Designing a nanobody against a bacterial glycogen-binding domain protein

Our target is a bacterial protein containing a glycogen-binding domain of the kind found in AMP-activated protein kinase.

Target sequence: MKSLMLIMLLLAALSGCASRHYVEQKTDSLVFSLQLAKATRVQFSSSTDNFVLHDTVKNSSGIWQLTVPLRSELKYFYIVDGSVYLPECRLKETDDFGSENCLYQP

Starting nanobody: EVQLVESGGGLVQPGGSLRLSCAASGYPFSRLEFGWYRQAPGKGREFVAAIFPGGDTNYADSVKGRFTISRDNSKNTVYLQMNSLRAEDTAVYYCAARKGRGSEDLYWGQGTQVTVSS

Structure prediction before any mutation:
Amino acid sequence: MKSLMLIMLLLAALSGCASRHYVEQKTDSLVFSLQLAKATRVQFSSSTDNFVLHDTVKNSSGIWQLTVPLRSELKYFYIVDGSVYLPECRLKETDDFGSENCLYQP
Amino acid sequence: EVQLVESGGGLVQPGGSLRLSCAASGYPFSRLEFGWYRQAPGKGREFVAAIFPGGDTNYADSVKGRFTISRDNSKNTVYLQMNSLRAEDTAVYYCAARKGRGSEDLYWGQGTQVTVSS
């Protein structure tokens, strides 16, 4: 009973801490994930290649993902169904025209 | 090739108004993001305002409530309405454009002088 209640508390904590957006660091890459099951197209743009737009791929769980090369810092944003989308990210910066970008730092 | 031509600068008294224009060509106007920058004598270039294809705007704190950026897609022109001008607004004003958020290059006009003096 304690193990099941602990597992339920951990799952609830993970669900409560799981945002619509997260970044996973792999050995030589970063995996960007965005939980927007109702979106029909999600594009990703970052400083890794001077903000070229890349389509993300929706997995079976409704999560849009893209893998980029590992960087010590990058700036990024999403385009969701044609509109700029700035997820709930830890750090932000303002660009030349006053637009906000997410800032990834380890 | 994006080309930008500013006009409308001049000499004005404090508290006065001016409207700057920026005519754009060489790229679909409706896809461009535009901004105004200014450079006062002996200072660095400073962001003033930006306007995006959807009509959203950003302003520097120093000009909020006094300056208004707008765009007219039918005339391929961006405007900066400057009201309640102060001596510290004296600068060369530059129109800037980019092809999209995150574009590598900004395109610049030649600049137009605004002088606020009694």

The site combines strand residues, including the target's Lys75, Phe77, Val84, Asp95, Gly98 and Ser99, with loop residues Asp49 to Val52, Asp96 and Phe97. Numbering runs sequentially along each chain and follows no antibody scheme. All structures and binding outcomes here are computed, not measured. We compare each design with the parent sequence, meaning the best so far.

The starting nanobody has no reliably placed complex, so its contacts are unknown. Could serine in place of its Asn58, in the CDR2 loop, with tryptophan for Ala97 and histidine for Arg98 in CDR3, tighten its hold? No, the predicted hold is looser. The placement stays uncertain, leaving us no structural explanation.

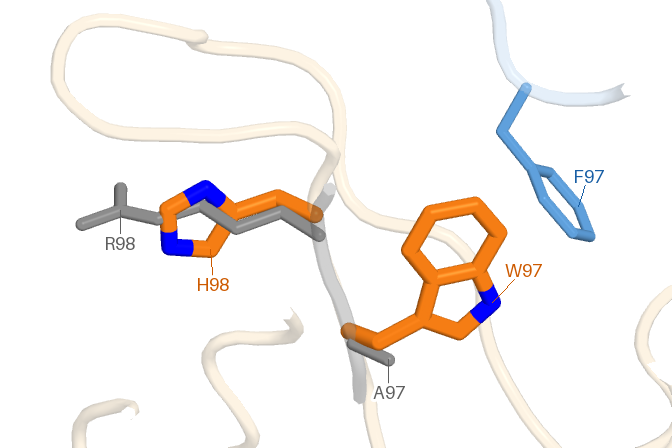
Histidine for Arg98 and tryptophan for Ala97 are overlaid near target Phe97, with old side chains gray, new ones orange and target residues blue. These views use one predicted model apiece and draw its polar contacts as dashes; the text goes by what most predictions agree on, which may be fewer bonds.

Suppose we pass over the design with isoleucine in place of the binder's Phe52 and glycine for Asn58, both in CDR2, plus histidine for Arg101 in CDR3. Would we miss a better binder? No, predicted binding declines. Neither complex is dependable enough to tell us why.

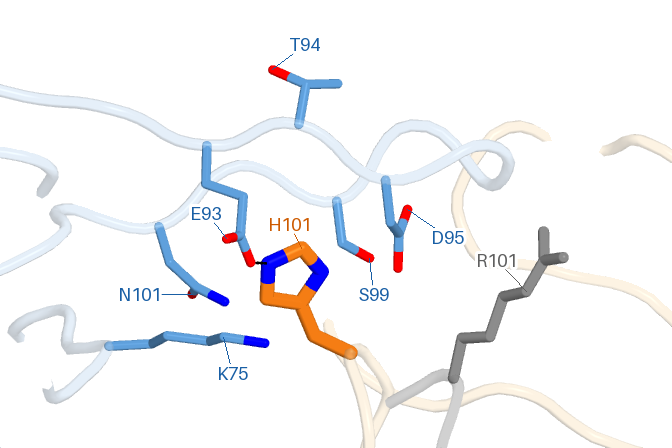
Histidine for Arg101 is overlaid near target Lys75, Asp95 and Ser99.

Does it damage the interface to put tyrosine in place of Arg98, histidine for Arg101 and tyrosine for Leu106, all in CDR3? Yes, modelled binding suffers. Two positive charges go, but without a trustworthy structure we cannot say whether that is the cause.

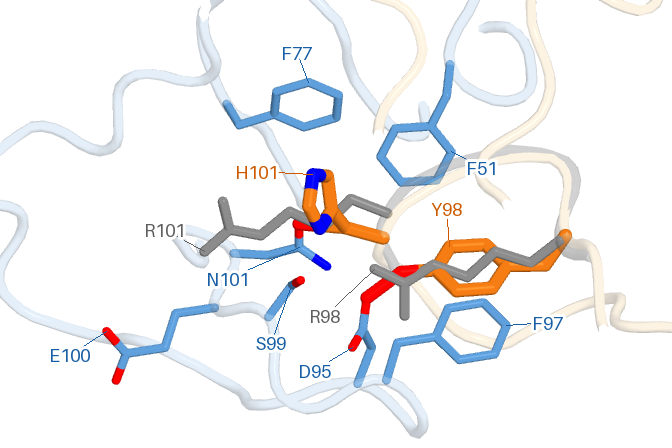
Histidine for Arg101 and tyrosine for Arg98 are overlaid near target Phe51, Phe77, Asp95 and Phe97.

What is the verdict on leucine in place of Phe34 and serine for Gly35, in CDR1, with alanine for the binder's Arg101? Unfavorable: predicted binding is weaker. Again there are no reliable contacts to interpret, and the starting nanobody remains the parent sequence.

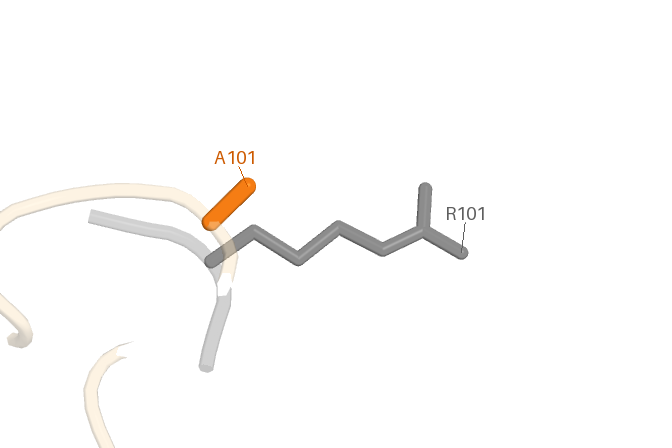
Alanine for Arg101 is shown in overlay, with no target residue near enough to draw.

Is arginine in place of Gly100, in CDR3, worth pursuing? Yes, it is predicted to bind far better, and this becomes the parent sequence. The nanobody now takes a definite position, with Arg100 hydrogen bonding to the backbone of target Asn50 and Phe51 and resting against Val52. Glycine has no side chain, whereas arginine offers a long stem tipped with hydrogen-bond donors. That reach plausibly anchors CDR3 to this target loop.

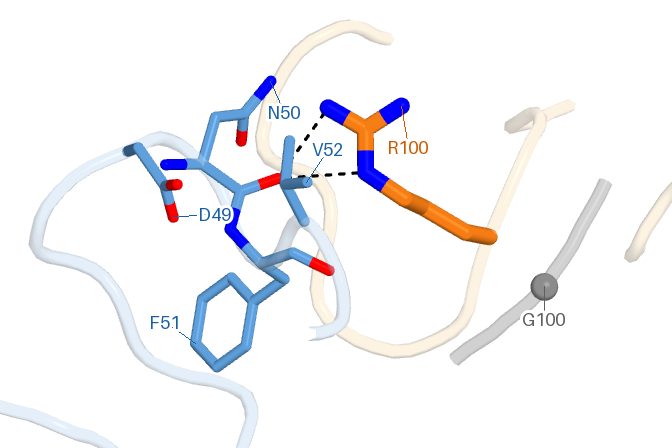
Arginine replaces Gly100 beside target Asp49, Asn50, Phe51 and Val52.

Next door, the binder's Arg101 lies against target Phe77 and Val84 and hydrogen bonds to Ser99 and the backbone of Glu100. Could tyrosine in its place give a tighter hold? No, the computed hold is far looser. Tyrosine keeps the packing and the backbone bond, and touches Ser99 without bonding to it. So modest a change in contacts hardly explains the loss, though a large, rigid ring may fit awkwardly here.

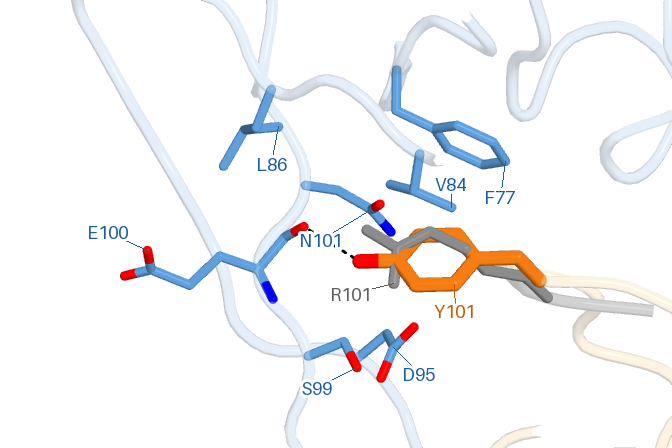
Tyrosine replaces Arg101 near target Phe77, Val84, Ser99 and Glu100.

The binder's Phe34 only grazes target Phe97, and its Gly54, in CDR2, makes no lasting contact. Would we miss anything by skipping leucine in place of Phe34, alanine for Gly54 and histidine for Arg101? Yes, predicted binding improves, and all three enter the parent sequence. Leu34 still grazes Phe97, Ala54 gains no steady partner, and His101 keeps the packing on target Phe77 and Val84 while losing both hydrogen bonds. Those bonds therefore seem dispensable. A compact ring may suit this hydrophobic patch, but the contacts do not explain the gain, and no single substitution can claim it.

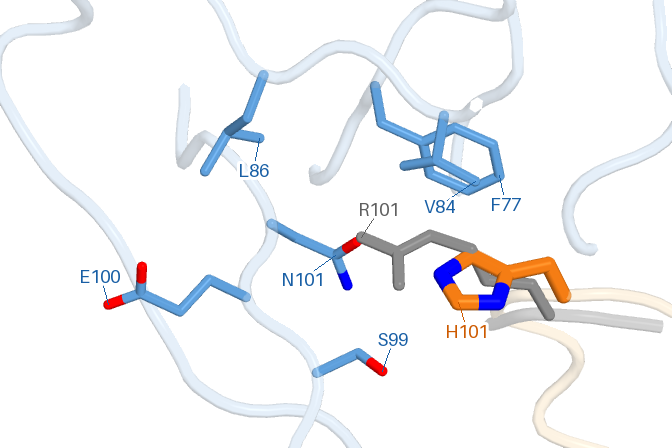
Histidine replaces Arg101 near target Phe77, Val84, Ser99 and Glu100.

Return to the binder's Arg100, which holds the target loop from Asn50 to Val52. Does leucine in its place harm the interface? Yes, modelled binding suffers greatly. Leucine finds no steady contact, and the binder's Ser103 also loses its hydrogen bond to target Asn50. The shorter, nonpolar side chain cannot bond to the target's backbone, and the second loss suggests that arginine also steadies the neighboring stretch of CDR3.

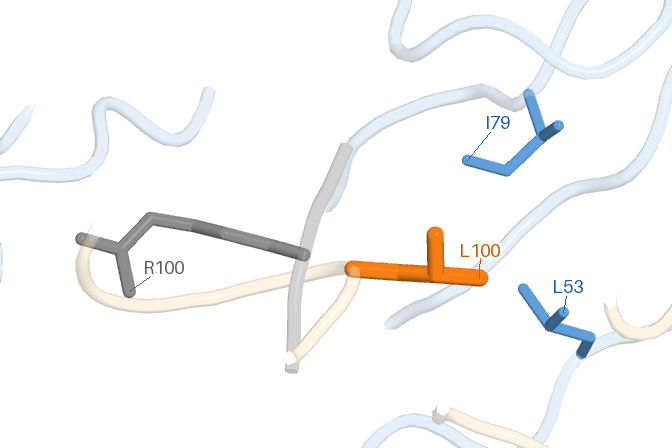
Leucine for Arg100 is overlaid near target Leu53 and Ile79.

Glu33, in CDR1, rests against target Phe97. How should we judge phenylalanine in its place? Unfavorably: predicted binding is much weaker, and the nanobody can no longer be placed with confidence. Pairing two aromatic rings sounds attractive, but several binder residues already surround Phe97, and there may be no room for another ring.

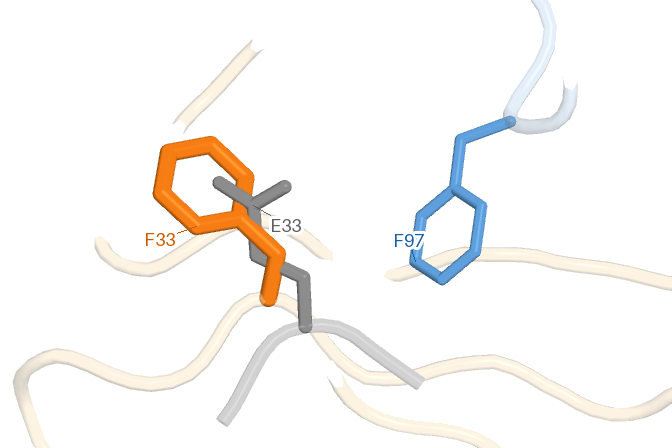
Phenylalanine replaces Glu33 beside target Phe97.

The binder's Phe52 contacts target Phe97, its Asn58 hydrogen bonds to the backbone of target Phe97 and Gly98, and its His101 meets target Phe77 and Val84. Is a design with leucine in place of Phe52, glutamine for Asn58 and phenylalanine for His101 worth taking further? No, it is predicted to bind far worse, with no dependable placement. Glutamine's extra carbon might misalign the backbone bonds, and the other substitutions might disturb packing, but we cannot separate their effects.

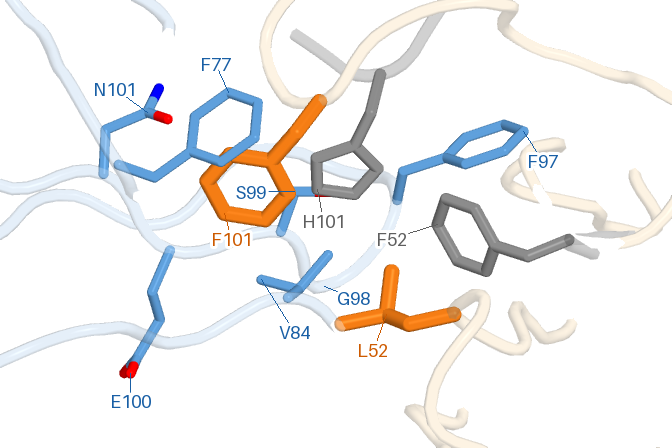
Phenylalanine replaces His101 and leucine replaces Phe52 near target Phe77, Val84, Phe97 and Gly98.

Ser103, in CDR3, hydrogen bonds to target Asn50. Could methionine in its place strengthen the grip? No, the modelled grip weakens. Methionine merely brushes target Asn50 and Phe51. It lacks serine's hydroxyl, so the design apparently gives up a hydrogen bond and receives little packing in return.

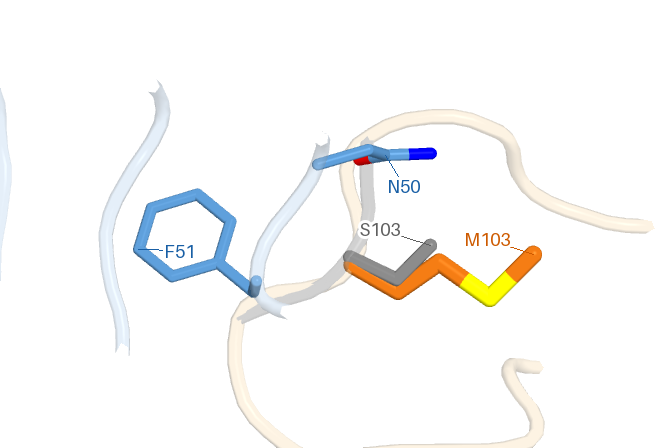
Methionine replaces Ser103 beside target Asn50 and Phe51.

The binder's Arg98 forms a salt bridge with target Asp95 and leans on Phe97. Would leaving out the design with leucine in place of Arg98 cost us a better binder? No, predicted binding falls sharply, and the complex becomes uncertain. Leucine could in principle lie against an aromatic ring, but it cannot pair with a carboxylate, so the missing salt bridge is a likely cause.

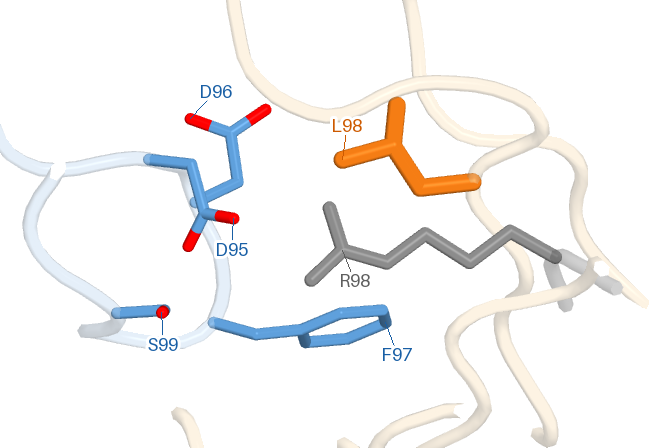
Leucine replaces Arg98 near target Asp95, Asp96, Phe97 and Ser99.

Between them, the binder's Arg98, Arg100 and Ser103 engage both the Asp95 and Asn50 regions of the target. Does the interface suffer with leucine in place of Arg98, histidine for Arg100 and arginine for Ser103? Yes, computed binding is far poorer, and no reliable arrangement emerges. An arginine elsewhere in the loop does not rescue the design, which suggests that the position of each charge matters.

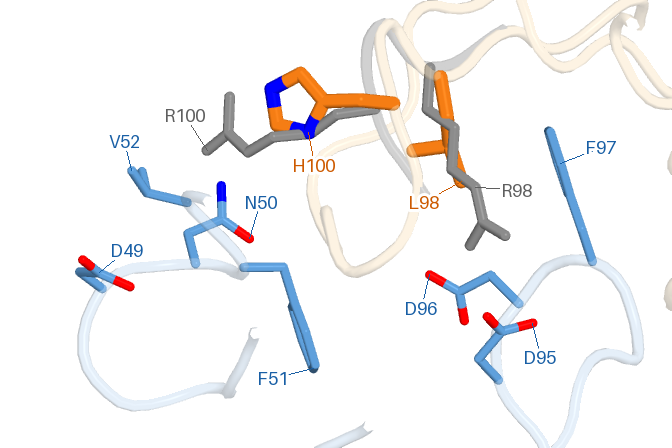
Leucine for Arg98 and histidine for Arg100 are overlaid on the parent complex near target Asn50, Phe51, Asp95 and Phe97.

The binder's Leu34, Gly35 and Ala97 each make only glancing contact with target Phe97. What is the verdict on tyrosine in place of Leu34, lysine for Gly35 and asparagine for Ala97? Unfavorable: predicted binding is much weaker, and the placement is unresolved. All three substitutions add bulk and polarity, so they may crowd the target's ring or disturb the nanobody's own packing.

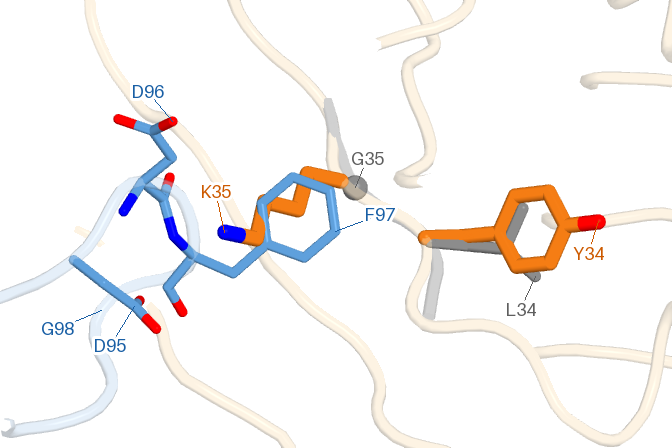
Lysine for Gly35 and tyrosine for Leu34 are overlaid on the parent complex near target Asp95 to Gly98.

The binder's Leu106 lies against target Asp96 and Phe97, the same region that its Arg98 grips and its Leu34 skims. Is it worth pursuing phenylalanine in place of Leu34, tyrosine for Arg98 and lysine for Leu106? No, this design is expected to bind far worse, and its contacts cannot be trusted. Losing the salt bridge would fit the other results at position 98, although the accompanying substitutions may contribute.

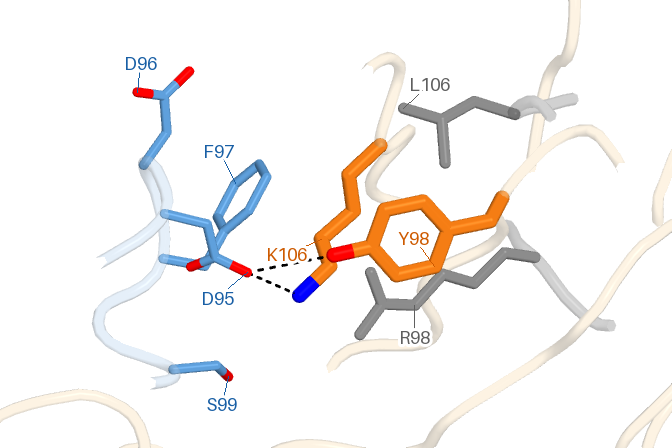
Tyrosine replaces Arg98 and lysine replaces Leu106 near target Asp95, Asp96 and Phe97.

The binder's Phe52 and Ala96, the latter in CDR3, both touch target Phe97, while its Ser103 bonds to target Asn50. Could glycine in place of Phe52, threonine for Ala96 and glycine for Ser103 tighten the hold? No, the predicted hold is far looser. Thr96 still meets Phe97, but Gly52 has no lasting contact and Gly103 only skims target Asn50 and Phe51. The binder's Asn58 also loses its bond to the backbone of target Gly98. Removing two side chains probably costs both contacts and loop rigidity, though no one substitution can be blamed.

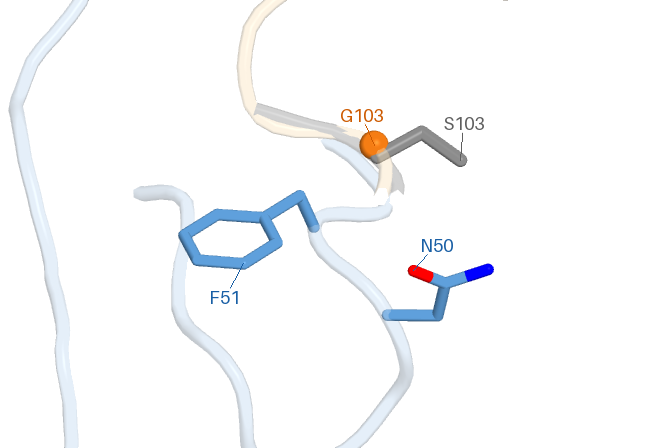
Glycine replaces Ser103 beside target Asn50 and Phe51.

The best design overall carries leucine in place of Phe34, alanine for Gly54, arginine for Gly100 and histidine for Arg101. It is predicted to bind far better than the starting nanobody, through a confidently modelled interface.

Final sequence: EVQLVESGGGLVQPGGSLRLSCAASGYPFSRLELGWYRQAPGKGREFVAAIFPAGDTNYADSVKGRFTISRDNSKNTVYLQMNSLRAEDTAVYYCAARKRHGSEDLYWGQGTQVTVSS

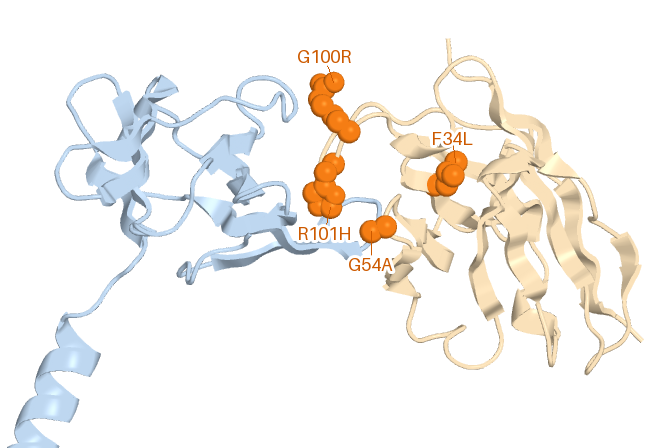
The whole final complex shows the target in pale blue and the binder in pale orange, with side chains that differ from the start as orange spheres.

So what does this target want from a binder? The predictions favor a close-fitting pocket around target Phe97, lined by the binder's Glu33, Ala50, Phe52, Ala96, Arg98 and Leu106, with framework residues Tyr37 and Phe47. At its rim, the binder's Tyr37 and Asn58 hydrogen bond to the target's backbone. They also favor two arginines in CDR3, each supported by single substitutions: one at 98 to pair with target Asp95, and one at 100 to reach the backbone of target Asn50 and Phe51.

Further along CDR3, the models favor a small hydrogen-bonding side chain at 103, facing target Asn50, and accept histidine or arginine at 101, against target Phe77 and Val84. The binder's Glu104 and Asp105 also bond to Asn50, and Glu104 forms a salt bridge with target Lys75, though neither position is varied here. The predictions argue against leucine at binder positions 98 or 100, tyrosine at 101, methionine at 103 and phenylalanine at 33. Less certainly, because those substitutions come in groups, they also discourage crowding the pocket around Phe97 or stripping away its lining.